The surface our binder covers is a broad face of β-strands, where leucines, valines and other nonpolar side chains lie among polar and charged ones. It belongs to a DUF2066 domain-containing protein from Burkholderiales.

Target sequence: MTGAARHRAPMSGCLALAMGMLWNHAASAQPGMPPGAVDLGWGGPVRVNGVRMDVRLFEVRQSPGDLADSLARQPGLDPWLLPLPDGVMLSGLRGNRPWLMQLRQSRPGATQGVLAVGLAGKAEGRALPAAWAPPGAKLLLDVRTQDERGWVVQQVYVHDADAVAFSRSLHAGLSAQGWRGGGGGLMAWRQARRVLQLVVVARRQGSGLLAIETEAGE

We start from a helical minibinder of 63 residues: MDIEELFESVLEDVEPENVEKLRKFFENLKRRGSRRATILFVFFLEVLQGEDSEGFRRFFEGL

Structure prediction before any mutation:
Amino acid sequence: MTGAARHRAPMSGCLALAMGMLWNHAASAQPGMPPGAVDLGWGGPVRVNGVRMDVRLFEVRQSPGDLADSLARQPGLDPWLLPLPDGVMLSGLRGNRPWLMQLRQSRPGATQGVLAVGLAGKAEGRALPAAWAPPGAKLLLDVRTQDERGWVVQQVYVHDADAVAFSRSLHAGLSAQGWRGGGGGLMAWRQARRVLQLVVVARRQGSGLLAIETEAGE
Amino acid sequence: MDIEELFESVLEDVEPENVEKLRKFFENLKRRGSRRATILFVFFLEVLQGEDSEGFRRFFEGL
Repeated sequence: MTGAARHRAPMSGCLALAMGMLWNHAASAQPGMPPGAVDLGWGGPVRVNGVRMDVRLFEVRQSPGDLADSLARQPGLDPWLLPLPDGVMLSGLRGNRPWLMQLRQSRPGATQGVLAVGLAGKAEGRALPAAWAPPGAKLLLDVRTQDERGWVVQQVYVHDADAVAFSRSLHAGLSAQGWRGGGGGLMAWRQARRVLQLVVVARRQGSGLLAIETEAGE
Repeated sequence: MDIEELFESVLEDVEPENVEKLRKFFENLKRRGSRRATILFVFFLEVLQGEDSEGFRRFFEGL
């Protein structure tokens, strides 16, 4: 199954007499909830790579394909599209603030979706590698949200070292920072009230790490 | 949203040598994690897997 994003050539429309209305539309070029959508909300703050995000779950009685086509035709939106086996991902920019929408078929003629929109905010709270991260680890994804038990921190790293070497360095760093391993099939570690779950994966070049830190429940 | 379907969607694009490790990781996450935090993480993992899309790469680069 091969899908490819379509390139869009920049186009200039030329109806100058409605400049005030076009001005307002250009300033608000991001998707809202699709018409007829049931907004399911999210229930807490979200940061992704240091950027505050407004994240909404929703449902709507329209297929993912029809929704994507409708959004792609919206003037000023100009999304990049990525086909999925049962849906579509869309992304774009409003000025320099990103937005992302995932549409997945929930049943024939219906979609469950996620919309994530970057909020105003600058350089504040930039995501940094964890103190236990091996030297040279590059942080690709940092997702922070709050659930009923506290903050959840979810991260993805890549590193040039192979998975065996990376795992060894990771264990050394965690131990040096006072984390204690839990054993079992997954690398589960604890430090005070913090629980860290890790998995190291092999890449064609180097290694990757998925890490989830939570607060321990009572 | 069906968390198991989301996990399987991510696993379809994963290198075969990593599938079992990630499946076990996801099963543990389902058992221990909050539902909404799990959905959010898998959502952005799938975006990372869309490596051929410039728009998704730009999303993470902060442009």

Every structure and binding outcome here is a prediction, with no affinity measurement behind it. Each variant is compared with the parent sequence, the best design so far, and mutations are always in the binder.

## M1→N and F41→D

Together, M1→N and F41→D are strongly disfavored by the calculation. In the parent sequence, M1 rests on target Q112, and F41, in helix 3, on target L210. The variant cannot be placed reliably, so we have no new contacts to inspect. Burying a carboxylate against leucine is a plausible culprit.

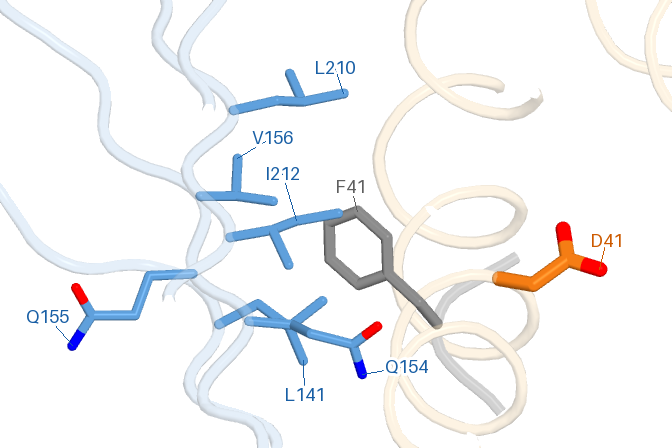
F41→D overlaid on the parent pose near target L141, V156, L210 and I212, with the old side chain gray, the new orange and target residues blue. Dashes in these pictures mark polar contacts in a single prediction; the text counts only contacts that most of the models share.

## I39→V and V47→E

With I39→V and V47→E in helix 3, predicted affinity decreases sharply. The shortened residue 39 loses target L57, and the binder shifts. The glutamate hydrogen-bonds to target Q102 but also lies against M89, where one bond may not repay the cost of stripping water from a charge.

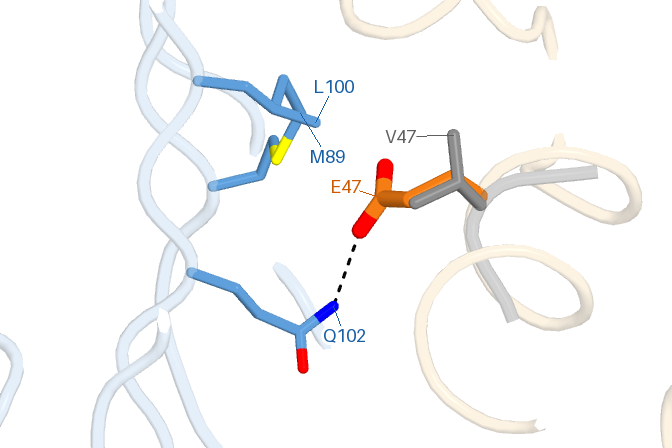
V47→E with target M89, L100 and Q102.

## N28→Y and T38→Y

Introducing N28→Y and T38→Y leaves predicted affinity about the same. Binder Y28, in helix 2, settles onto target L186 and Q197, while binder Y38 only grazes target Q154. The pose moves and other contacts go, perhaps offsetting the gains. We keep the starting design.

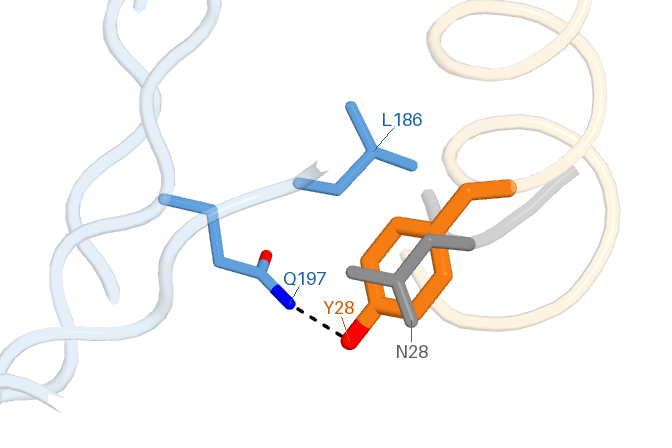
N28→Y beside target L186 and Q197.

## M1→F and E51→L

The pair M1→F and E51→L is expected to enhance affinity. Where the N-terminal methionine met only target Q112, phenylalanine also covers L40, L57, G113 and V114. Binder position 51 has no lasting contact either way, so the ring on this largely nonpolar patch is the likelier explanation, though it was not tested alone. Both mutations carry forward.

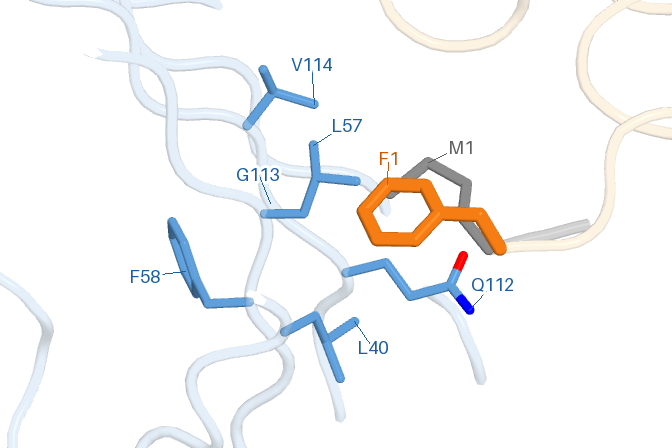
M1→F among target L40, L57, Q112, G113 and V114.

## L40→V and L45→G

A variant with L40→V and L45→G is expected to be a much weaker binder. Residue 40 keeps target W42 and V143 and gains T145, but loses V46 and V55. Binder F1 also sheds contacts. Although binder L45 only brushed the target, glycine there may destabilize helix 3.

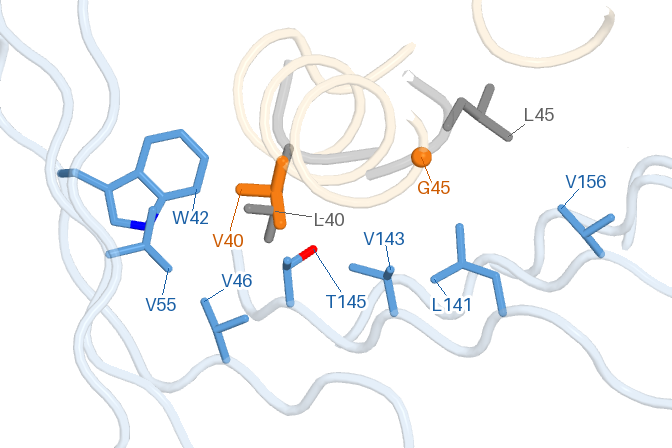
L40→V and L45→G with target W42, V46, V55, L141 and V143.

## F44→W and E46→F

Predicted affinity decreases with F44→W and E46→F, both in helix 3. Tryptophan retains target V48, L141 and V143 but loses L100. Binder E46 made a hydrogen bond to target Q102 and a salt bridge to R104; phenylalanine merely leans on that arginine. Crowding, lost polar bonds or both could be responsible.

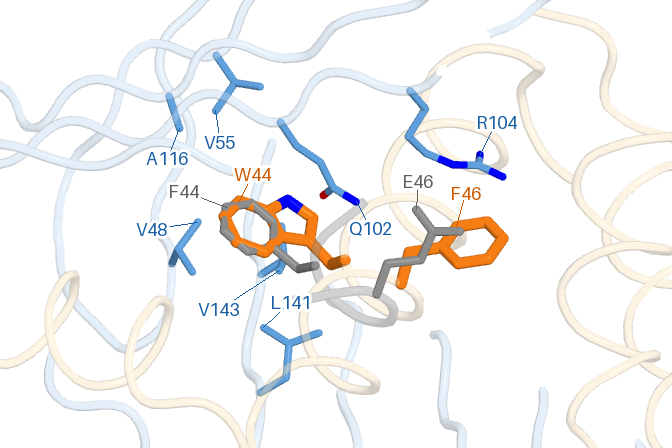
F44→W and E46→F with target V48, Q102, R104, L141 and V143.

## G55→A and F56→H

The calculation is essentially indifferent to G55→A with F56→H. At the start of helix 4, histidine keeps target M89 but gives up L82, L90, S91 and L100. The neighboring alanine sits more fully on target W80 than glycine did, which may compensate. The parent sequence stays.

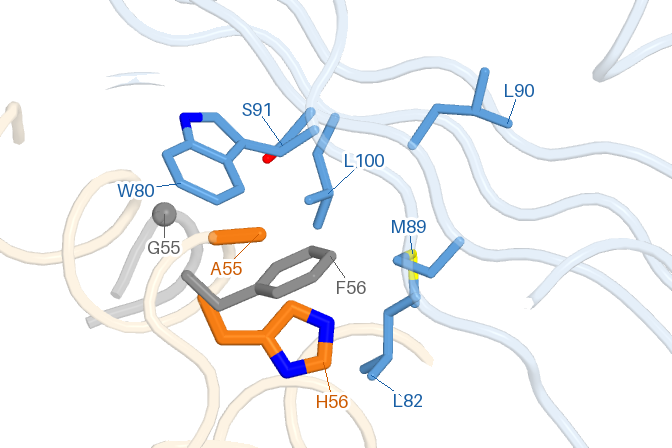
G55→A and F56→H near target W80, L82, M89 and L100.

## R32→N, E46→S and L48→V

Combining R32→N, E46→S and L48→V makes little difference to predicted affinity. Residue 32 trades target Q197 for a backbone hydrogen bond to R149, and valine still reaches target V156. Serine keeps the hydrogen bond to target Q102 without the R104 salt bridge, suggesting that the bridge is dispensable here. None is retained.

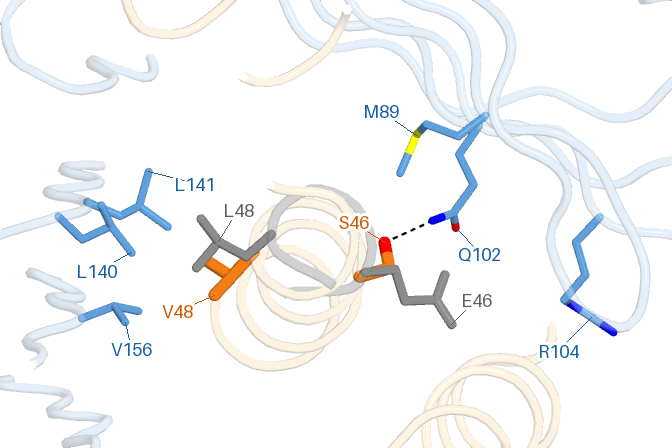
E46→S and L48→V with target Q102, R104, L141 and V156.

## S34→Y, L45→W and G55→M

The set S34→Y, L45→W and G55→M is expected to reduce affinity. Yet each side chain touches more of the target: tyrosine extends beyond D147 to R149, V152 and T214, tryptophan engages L210, and methionine spreads around W80 and M89. Binder F41, V47 and F56 lose contacts, so the added bulk may disturb existing packing.

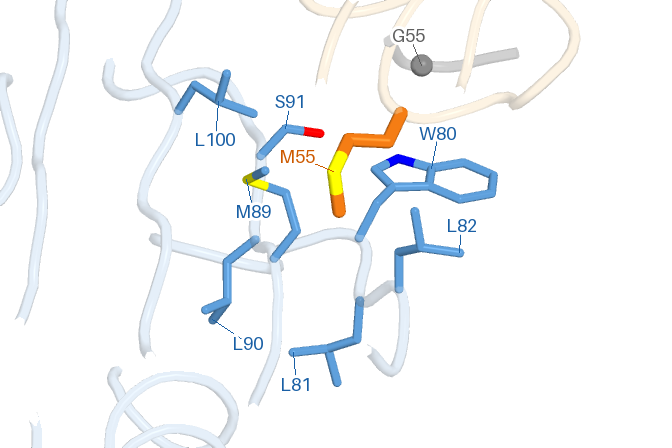
G55→M with target W80, L81, L82, M89 and L90.

## F1→M, L6→V and L22→K

Next come F1→M, L6→V and L22→K, which the calculation disfavors. The binder shifts, residue 1 leaves the patch around target L40 and L57, and residue 6 lets go of target R104. Lysine still meets target V201, bringing charge near a nonpolar residue. This fits a useful role for binder F1 without isolating it.

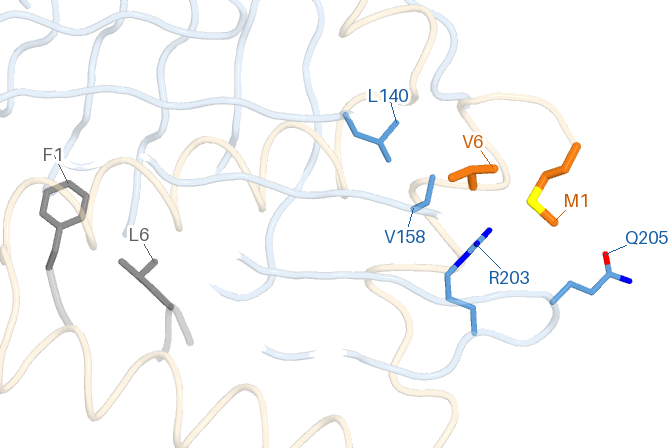
F1→M and L6→V, with the parent overlaid on the new pose and target L140, V158, R203 and Q205 drawn.

## N18→R, T38→I and L45→F

With N18→R, T38→I and L45→F, we expect a weaker binder. In helix 2, N18 hydrogen-bonded to the backbone of target A202; the longer arginine hardly engages it. Residue 38 stays marginal, and phenylalanine gains target L210 while binder F41 loses target L141. The missing bond or the altered packing could explain the decline.

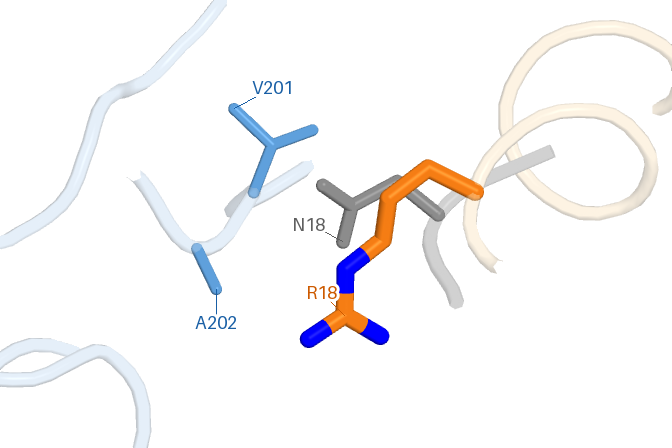
N18→R beside target V201 and A202.

## E12→K, R57→E and F59→L

Predicted affinity increases with E12→K, R57→E and F59→L. In helix 4, residue 57 had no stable partner and now forms a salt bridge with target K138. Leucine keeps target P98 and L100 while exchanging M53 for L93, and binder K12 just skims target P85. Better charge pairing is a reasonable inference, but the effects cannot be separated. All three join the parent sequence.

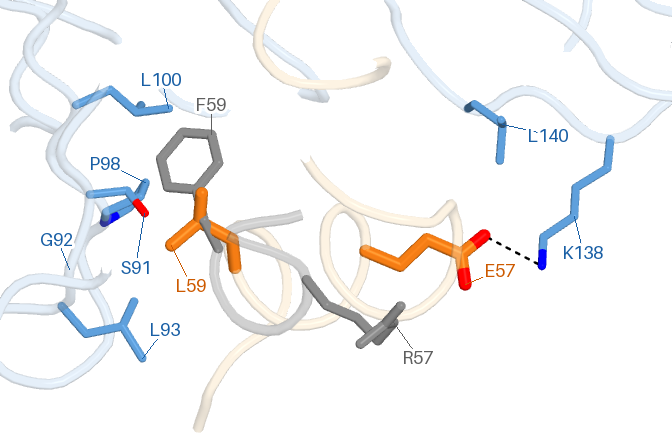
F59→L and R57→E with target L93, P98, L100 and K138.

## F25→Y and G50→A

The mutations F25→Y and G50→A are expected to reduce affinity greatly. The helix 2 ring loses target Q197 and L198 and gains A211, while alanine closes onto target L82. The tyrosine hydroxyl may be awkward to accommodate, but the contacts do not readily explain so large a drop.

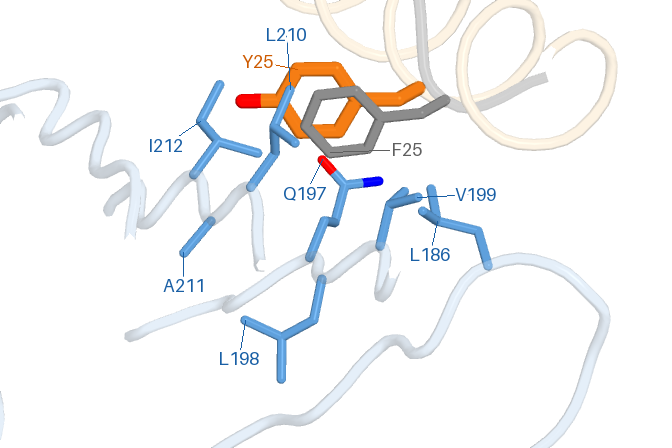
F25→Y among target Q197, L198, V199, L210 and I212.

## F44→A and G50→L

Together, F44→A and G50→L are strongly favored by the calculation. Binder F44 lay against target V48, L100, L141 and V143, whereas alanine makes only glancing contacts. Leucine covers target L82, L84 and M89, where glycine offered almost nothing. The pose shifts, so perhaps removing one bulky group and adding another lets helix 3 seat better. We keep both, crediting neither alone.

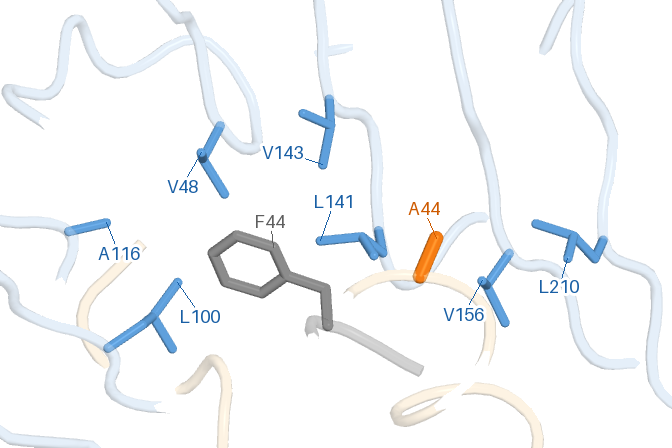
F44→A with target V48, L100, L141, V143, V156 and L210.

## E15→R and F25→A

After E15→R and F25→A, predicted affinity is roughly unchanged. Binder loop residue 15 has no persistent contact before or after. Alanine surrenders most of the ring's packing on target Q197, L198, V199 and I212, apparently at little cost in this pose; the contacts do not say why. The parent sequence stands.

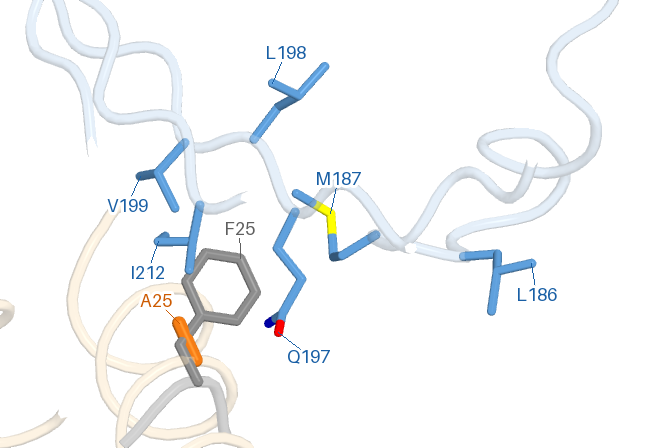
F25→A near target Q197, L198, V199 and I212.

## What this surface asks of a binder

The best design carries M1→F, E12→K, F44→A, G50→L, E51→L, R57→E and F59→L. Its interface is confidently modelled, and it is expected to be a much stronger binder than the start.

Final sequence: FDIEELFESVLKDVEPENVEKLRKFFENLKRRGSRRATILFVFALEVLQLLDSEGFERLFEGL

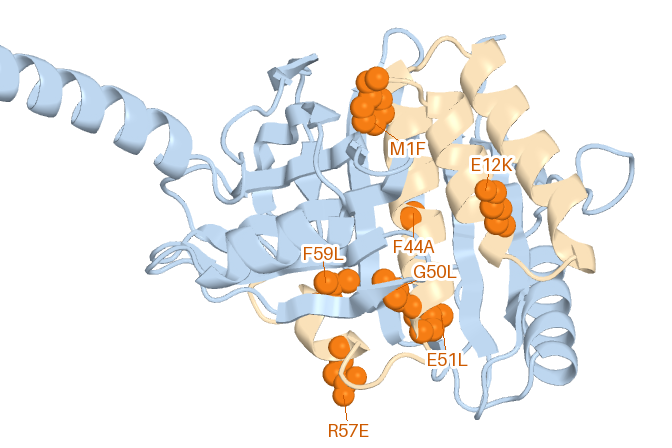
The final complex, with the target pale blue, the binder pale orange and side chains that differ from the start as orange spheres.

The predictions favor a largely nonpolar helix 3 lying across the strands. Binder L40 sits by target W42 and V143, binder F41 on target L210 and I212, and binder F43 on target L100 and L141. Small A44 is favored in combination with L50, which reaches target L82, L84 and M89. In the final pose, binder L51 also finds target V156 and V158.

Around that core, the favored design has an aromatic residue 1 on target L40 and L57, and hydrophobic residues 59 and 60 near target M89 and L100. Binder position 46 appears to suit a hydrogen-bond partner for target Q102. Binder E57 arrived in a favored variant, but its salt bridge is absent from the final model.

The calculation disfavors variants with acidic residues at binder position 41 or 47, tryptophan at 44, tyrosine at 25, or glycine or aromatics at 45, though each came with other mutations. Above all, the predictions seem to favor side chains sized to let the helices settle, since extra bulk and extra contacts do not reliably raise predicted affinity.